# Swapping side chains in an antibody against ribosomal protein uL29

The target is large ribosomal subunit protein uL29 from Pseudomonadota: MADAKELRGMSDAALQSKLGELLKEQMGMRFQHAMAQLENTARIRQVRREVAQVRTIITEKQREGGQ

The starting antibody Fv, with VH and VL each numbered sequentially: VH: QVQLVQSGAEVKKPGSSVKVSCKASGGSISKHFVGWVRQAPGQGLEWVGSVLPILDTINYARKFQGRVTITADKSSNIAYMELTSLRFEDTAVYYCARFLIFLKKYLGLSDDDGEEVWGQGTTVTVSS VL: QSALTQPPSASGSPGQSVTISCTGTYNGGGNYQFISWYQQHAGKVPKLMIFEVTKRPSGVPDRFSGSKSGNTASLTVSGLQAEDEADYYCSSFNFDTEKFVFGGGTKLTVL

A model of the two together, with the target as the first chain:
Amino acid sequence: MADAKELRGMSDAALQSKLGELLKEQMGMRFQHAMAQLENTARIRQVRREVAQVRTIITEKQREGGQ
Amino acid sequence: QVQLVQSGAEVKKPGSSVKVSCKASGGSISKHFVGWVRQAPGQGLEWVGSVLPILDTINYARKFQGRVTITADKSSNIAYMELTSLRFEDTAVYYCARFLIFLKKYLGLSDDDGEEVWGQGTTVTVSS
Amino acid sequence: QSALTQPPSASGSPGQSVTISCTGTYNGGGNYQFISWYQQHAGKVPKLMIFEVTKRPSGVPDRFSGSKSGNTASLTVSGLQAEDEADYYCSSFNFDTEKFVFGGGTKLTVL
Repeated sequence: MADAKELRGMSDAALQSKLGELLKEQMGMRFQHAMAQLENTARIRQVRREVAQVRTIITEKQREGGQ
Repeated sequence: QVQLVQSGAEVKKPGSSVKVSCKASGGSISKHFVGWVRQAPGQGLEWVGSVLPILDTINYARKFQGRVTITADKSSNIAYMELTSLRFEDTAVYYCARFLIFLKKYLGLSDDDGEEVWGQGTTVTVSS
Repeated sequence: QSALTQPPSASGSPGQSVTISCTGTYNGGGNYQFISWYQQHAGKVPKLMIFEVTKRPSGVPDRFSGSKSGNTASLTVSGLQAEDEADYYCSSFNFDTEKFVFGGGTKLTVL
């Protein structure tokens, strides 16, 4: 899991790409869970945390750039 | 090859309801978004809503919230869209589509199973 | 807003390249990497030409290409041919809301 310092060092475009991939993974795991095929349930919580973290940093950077 | 065949044209009065069916053959709808897209005469494509049957996930465009009901029967391989309180501006061709989805690797589908398919369209005319 | 804005029309002569833009208002979620493009001839059902910004379904010629820069996706039709005259729609899927949206469409005329 990337830490906040690494994420803050990423470009806006890279953060958007990372968020998109995390959301895609999150949706895929919901499919696998519904089919009783998900083996790594800890990853569900990890992805949820990473999504929240990336969104927070995107918002922080937008506020700083908008000042 | 997967095909989507829709129910026939409908002429309806304002205030009434219409229910359009979309039957798939040659492939399943259970692991795909099945969407409803309409096109009024001379206008563009407008997404009405969609269902993802395996998750029982249903979403509507805000404009149609409260007037549309989309369902799917996985066992019969049929999706439905019902639109109520019809208005003249609801006159359109209504398409169903089994959208090509980006989640094939999570569902165990091959790349070839992810073909996007559209129904032939159902003309709904609202007139008094 | 989740609106997708396209120019209402575009034109080119046979053999030229034409680019159609699709600009979205981004509100989080990284959705623009999942842009699709549709071709619709008059009186026909729409046909998927591009998905996931750049990918072509089987049977779509490679003179149709997609790209993205910022919040603007582009469809480029190179080697323009008469049969390319049609309406073109972009669409996107939002992984947060699980909703689709279509752009307003672009009428491509081959001169």

All structures and binding effects here are computed predictions, and none has been checked by experiment.

## CDR-L1 and the two CDR3 loops

Would a VL G28D variant outcompete the starting design? Plausibly not; they are predicted to be evenly matched. Neither glycine nor aspartate at this CDR-L1 position keeps in contact with the target, so the new charge has no obvious partner. The swap is set aside.

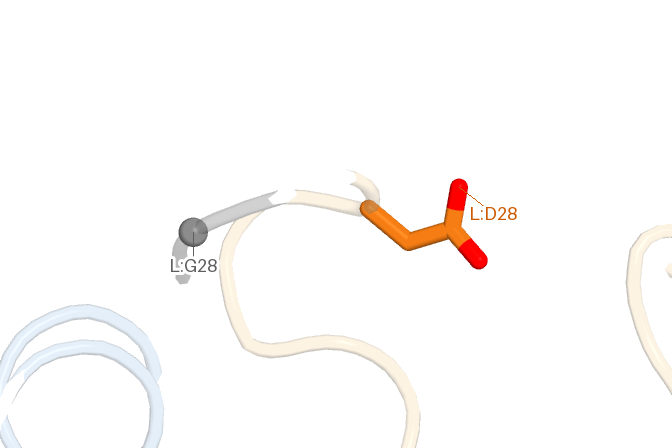
VL G28D, with the old binder laid onto the new pose, the old side chain gray and the new orange; target residues, blue elsewhere, are too distant to draw. Throughout, dashed lines are the polar contacts of just the one model drawn; the discussion ignores those that don't recur across predictions.

Does a design with VH F102A and VL G30F lose affinity? No, predicted affinity is preserved. In CDR-H3, VH F102 only grazes target K24, whereas alanine makes a backbone hydrogen bond to it. VL G30 brushes target Q16, L19 and G20, and the much larger phenylalanine merely brushes Q16. Neither swap is kept.

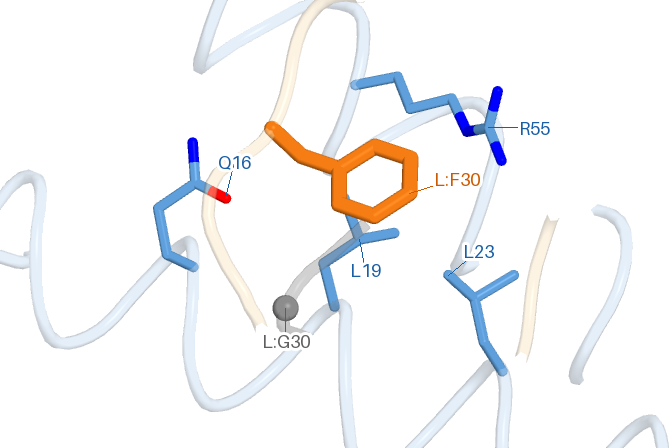
VL G30F near target Q16, L19, L23 and R55, with the old binder laid onto the new pose.

Would VH F102N with VL E98F tighten or loosen the grip? Loosen it greatly, the prediction says. VL E98 in CDR-L3 lies against target M27 and forms a salt bridge with R30, which phenylalanine cannot do. That is a plausible cost, but the variant cannot be placed reliably on the target, and the asparagine may share the blame. Both are dropped.

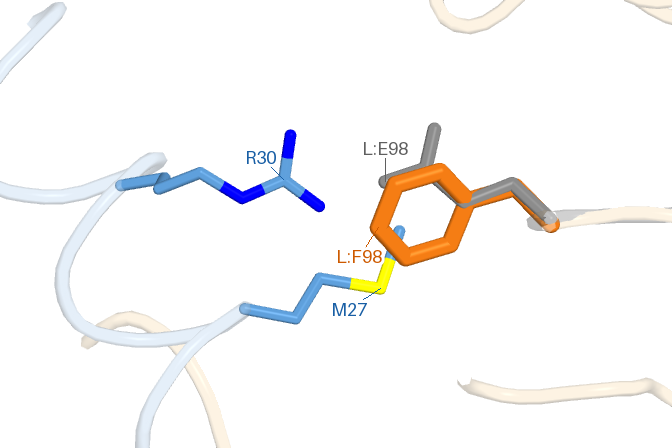
VL E98F near target M27 and R30, with the variant laid onto the earlier design's pose.

What would you expect from VH L107V together with VL G30Y? Expect stronger binding, probably. The valine in CDR-H3 keeps leucine's contact with target F31 and adds M35. Where glycine only skimmed the surface, the tyrosine rests against target Q16, L19 and L23, with a backbone hydrogen bond to Q16. Either swap could help by covering more nonpolar surface. This becomes the best design so far.

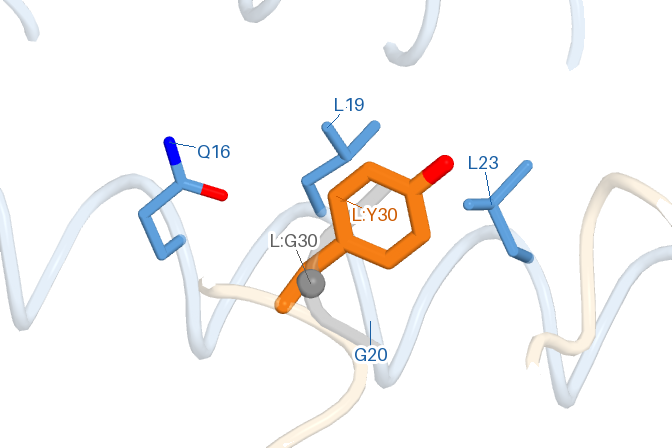
VL G30Y with target Q16, L19, G20 and L23.

Would VH I101L outcompete the best design so far? Plausibly not; the modeled pair look level. Neither isomer has a lasting target contact from this CDR-H3 position. Nearby VH L103 loses touch with target K24 at no apparent cost, and isoleucine stays.

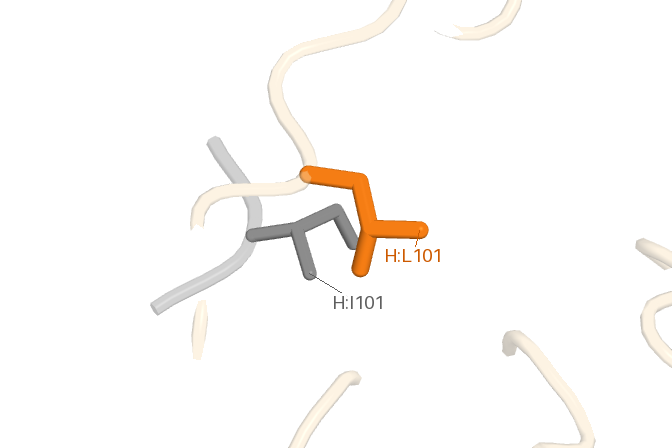
VH I101L, with no target residue close enough to draw.

## The CDR1 loops and CDR-H3

Does combining VH K31Y and VL Y26F cost affinity? Yes, predicted affinity falls. Tyrosine at VH 31 in CDR-H1 meets target M35, as lysine did. Removing the hydroxyl at VL 26 ends a faint contact with target Q62, and VH L103 again leaves target K24. These small changes do not clearly explain the loss, and both swaps are discarded.

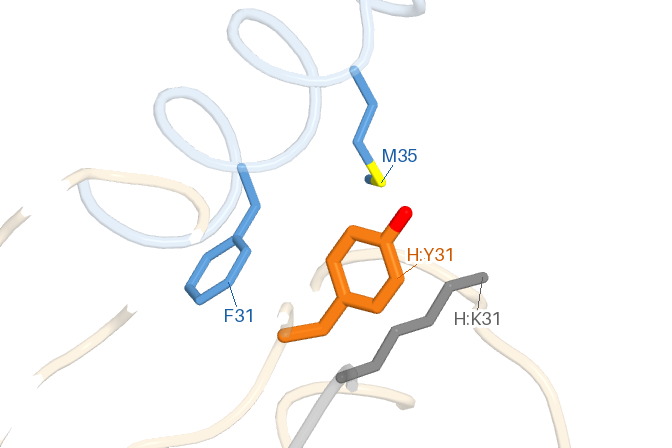
VH K31Y with target F31 and M35.

Would VH F102S plus VL G28D tighten or loosen the hold? Tighten it, according to the prediction. Serine replaces a glancing contact with target K24 by a backbone hydrogen bond, while VL D28 still has no steady partner. Since VL G28D alone was neutral, serine is the likelier contributor, although that comparison used an earlier design. Both swaps carry forward.

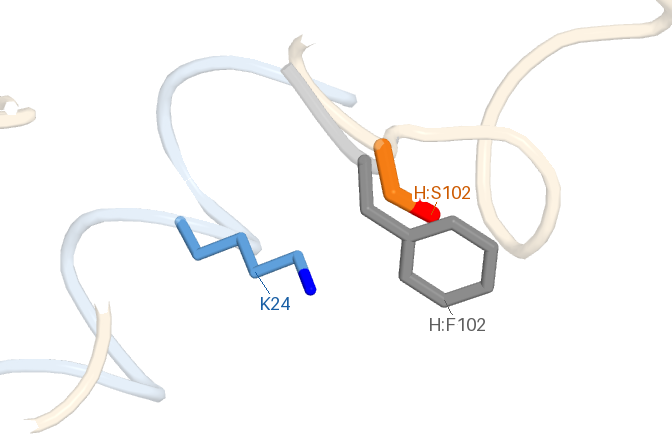
VH F102S with target K24.

What should happen with VH I101L and VL Y30V? Expect weaker binding, likely. VH 101 remains out of contact, but valine at VL 30 gives up tyrosine's hold on target Q16, L19, G20 and L23. VL Q33, VL F34 and VH V107 also lose contacts. With VH I101L previously neutral, the likely problem is that valine is too short to replace the ring. Neither is kept.

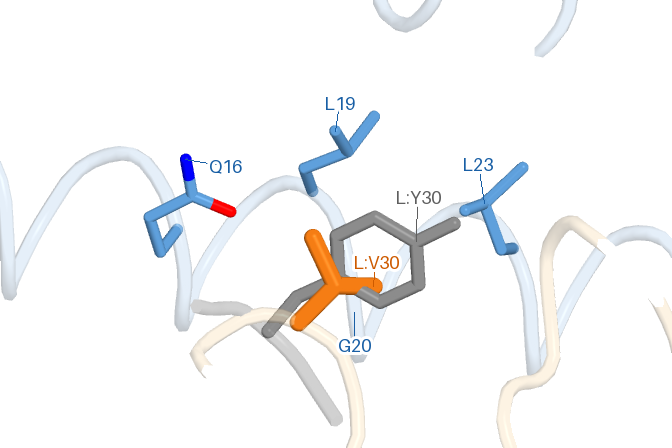
VL Y30V with target Q16, L19, G20 and L23.

## CDR-H2 and CDR-L1 along the target helix

Would a design carrying VH F33V and VH L55R beat the best design so far? No, it is predicted to lose. Shrinking VH F33 leaves only a faint contact with target M27. In CDR-H2, VH L55 lies against target R30 and F31; arginine trades F31 for A34 and brings its positive charge close to R30. Poorer packing and repulsion could both matter, and the pair is dropped.

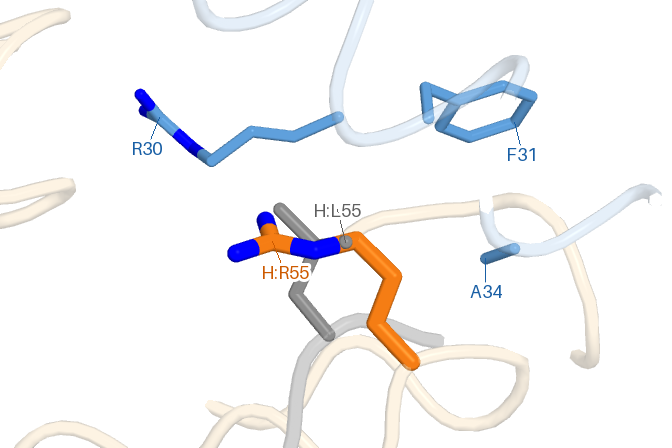
VH L55R with target R30, F31 and A34.

Does the VL Q33K variant lose affinity? Yes, modeled affinity drops. The CDR-L1 glutamine touches target S17 and hydrogen bonds to it, while lysine finds no steady partner. The backbone hydrogen bond between VL Y30 and target Q16 disappears too. A neutral amide seems to suit this polar spot better than a long, charged side chain, so glutamine stays.

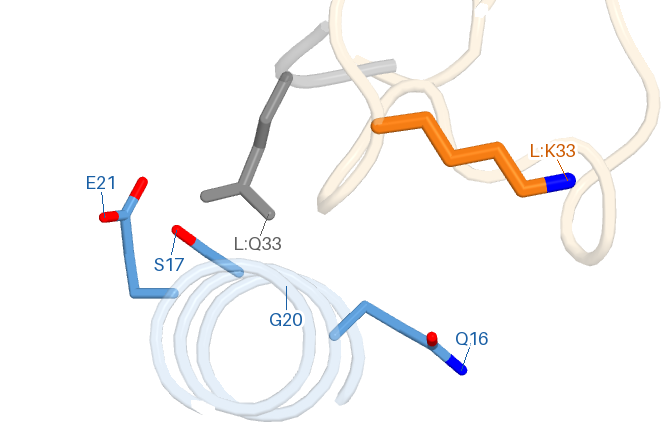
VL Q33K with target Q16, S17, G20 and E21.

Would VH I54T with VH S102H tighten or loosen the grip? The prediction is a looser grip. VH I54 spans target F31, A34 and M35, but the smaller, more polar threonine reaches only F31. Histidine retains the backbone hydrogen bond to target K24, while VL Y30 loses its bond to target Q16. Reduced hydrophobic cover or added bulk at VH 102 could be responsible. Both swaps are left behind.

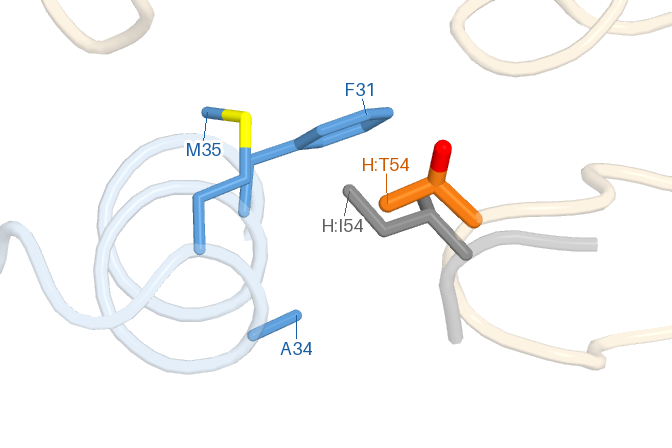
VH I54T with target F31, A34 and M35.

What would you expect from pairing VH L55R with VL Q33M? Expect weaker binding here. Arginine again trades target F31 for A34, and methionine loses glutamine's hydrogen bond to target S17. VH K105 and VH Y106 gain polar links to target E21, but packing elsewhere thins at target G28, A34 and M35. The new links apparently do not compensate, and neither swap carries forward.

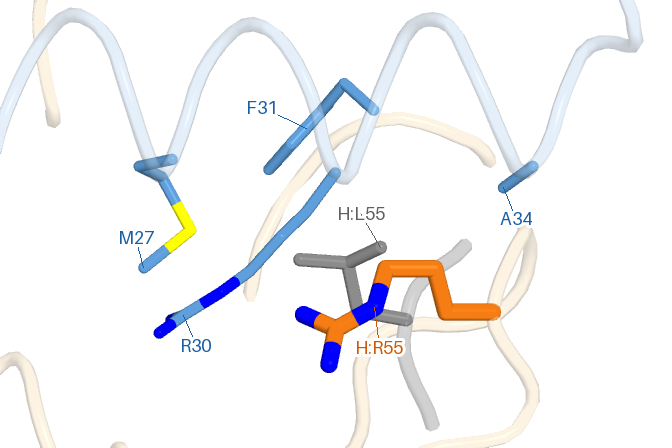
VH L55R with target M27, R30, F31 and A34.

## CDR-H1 and CDR-L3

Would VH K31D outcompete the best design so far? No, it is predicted to lose by a wide margin. Lysine lies against target M35, whereas aspartate touches F31. CDR-H3 also rearranges, with VH V107 leaving target F31 and VH Y106 losing target G28 and Q32, though other contacts form. A short, charged side chain probably suits this greasy patch less than lysine's long hydrocarbon stem. Lysine stays.

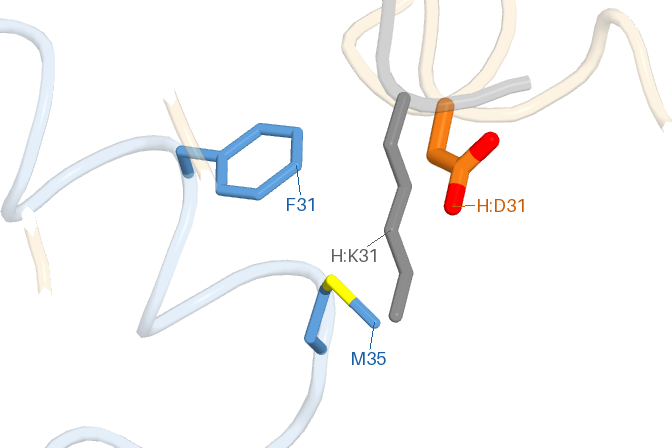
VH K31D with target F31 and M35.

Does VL F93L give up affinity? No, it gains predicted affinity. The CDR-L3 phenylalanine touches target M27 and leucine has no lasting contact, so the local picture does not explain the gain. Elsewhere, VH K31 reaches target F31, VH Y106 hydrogen bonds to target E21, and VL N27 gains a backbone hydrogen bond to target Q62, while some packing on target M27, G28 and A34 is lost. The smaller residue may let the antibody settle differently. The swap is kept.

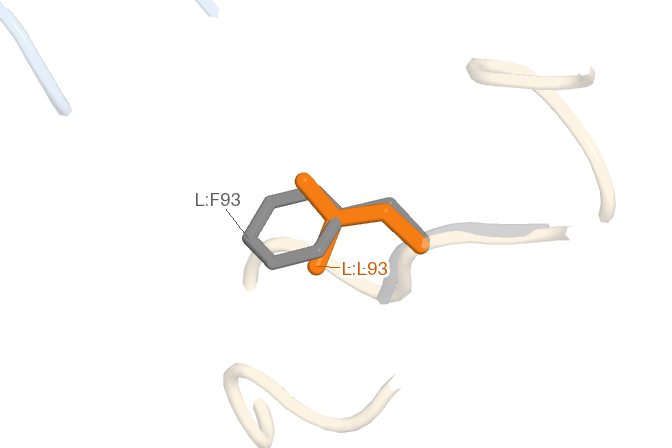
VL F93L, with the old binder laid onto the new pose and no target residue near enough to draw.

## The loops around target K24, F31 and Q62

Would VH S102F with VL Y30V tighten or loosen the hold? Loosen it, by prediction. VL Y30 now rests against target R55 and I58, and valine reaches neither. Phenylalanine keeps the backbone hydrogen bond to target K24, but the recently gained links to target F31, E21 and Q62 give way to packing on M27 and G28. Both swaps are dropped.

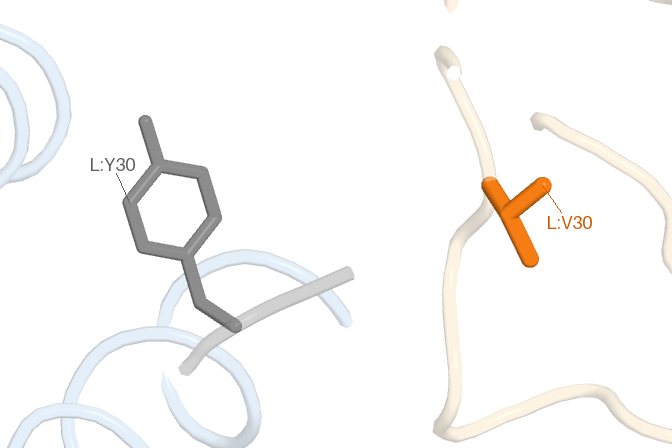
VL Y30V, with the old binder laid onto the new pose and no target residue within drawing range.

What would you expect from VH S102F alone? Expect much weaker binding. The backbone hydrogen bond to target K24 survives, so that bond alone cannot explain serine's advantage. The same links to target F31, E21 and Q62 vanish, suggesting that the bulky ring shifts how the antibody sits. The contacts do not explain why this fares worse than the double swap. Serine stays.

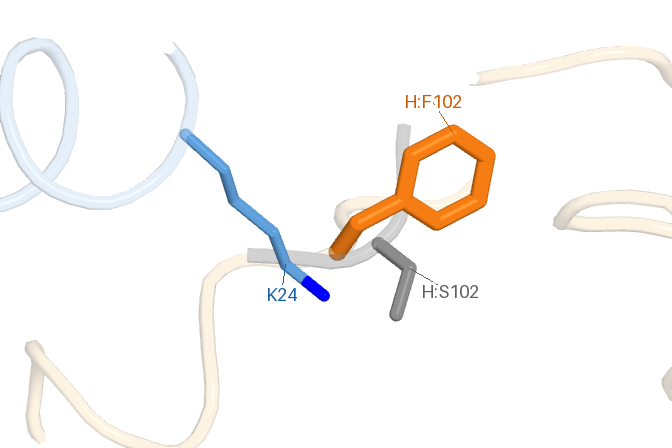
VH S102F with target K24.

Would VH K31Y with VL D28H outcompete the best design so far? No, it is predicted to fall far behind. Tyrosine preserves lysine's contacts with target F31 and M35, but VH I54 loses M35 as VH L109 gains it. VL D28 by now makes a backbone hydrogen bond to target T59; histidine only skims T59 and Q62, and VL N27 loses its backbone bond to Q62. Either site could be responsible, and neither swap is kept.

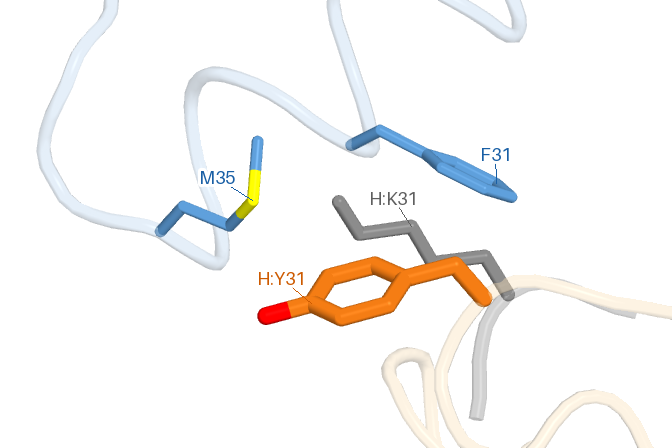
VH K31Y with target F31 and M35.

Does a design with VH L103M and VL F95V lose affinity? Yes, the predicted loss is large. VH L103 lies against target K24, M27 and F31, while methionine retains only M27. VL F95 covers target L23, K24 and M27, and valine misses K24. CDR-L1 also loses contacts with target R55 and Q62. Both swaps appear to thin the central packing, and both are discarded.

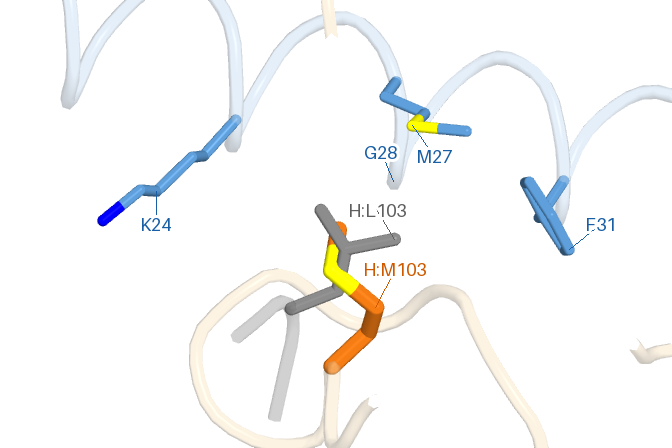
VH L103M with target K24, M27, G28 and F31.

## The whole interface

The best design overall carries VH F102S and L107V with VL G28D, G30Y and F93L. It is predicted to bind far better than the start, with moderate confidence in the modeled interface.

Its sequence is: VH: QVQLVQSGAEVKKPGSSVKVSCKASGGSISKHFVGWVRQAPGQGLEWVGSVLPILDTINYARKFQGRVTITADKSSNIAYMELTSLRFEDTAVYYCARFLISLKKYVGLSDDDGEEVWGQGTTVTVSS VL: QSALTQPPSASGSPGQSVTISCTGTYNDGYNYQFISWYQQHAGKVPKLMIFEVTKRPSGVPDRFSGSKSGNTASLTVSGLQAEDEADYYCSSLNFDTEKFVFGGGTKLTVL

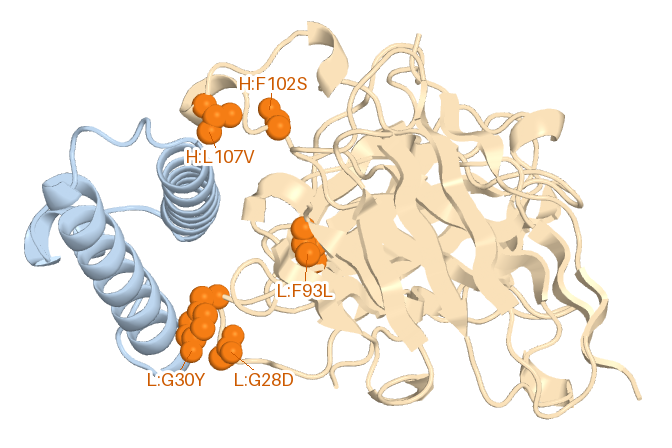
The final complex, with the target pale blue, the binder pale orange and side chains that differ from the start as orange spheres.

The predictions favor hydrophobic cover along the helical face formed by target L23, M27, F31 and M35. Aliphatic VH L52, I54, L55, L103 and V107 supply it, together with aromatic VL F34 and F95 and the long side chain of VH K31. They also favor a small serine at VH 102, tyrosine at VL 30 and leucine over phenylalanine at VL 93.

Around that core, the favored design pairs acidic VL D96 and E98 with target R55 and R30. VH Y106 hydrogen bonds to target E21, the amide of VL Q33 to target Q16, and VL 27 to 29 make backbone hydrogen bonds with target T59 and Q62.

Single swaps argue against aspartate at VH 31, phenylalanine at VH 102 and lysine at VL 33. Paired swaps suggest, less directly, avoiding arginine at VH 55, removal of the acid at VL 98, and smaller side chains at VH 54, VL 30 or VL 95.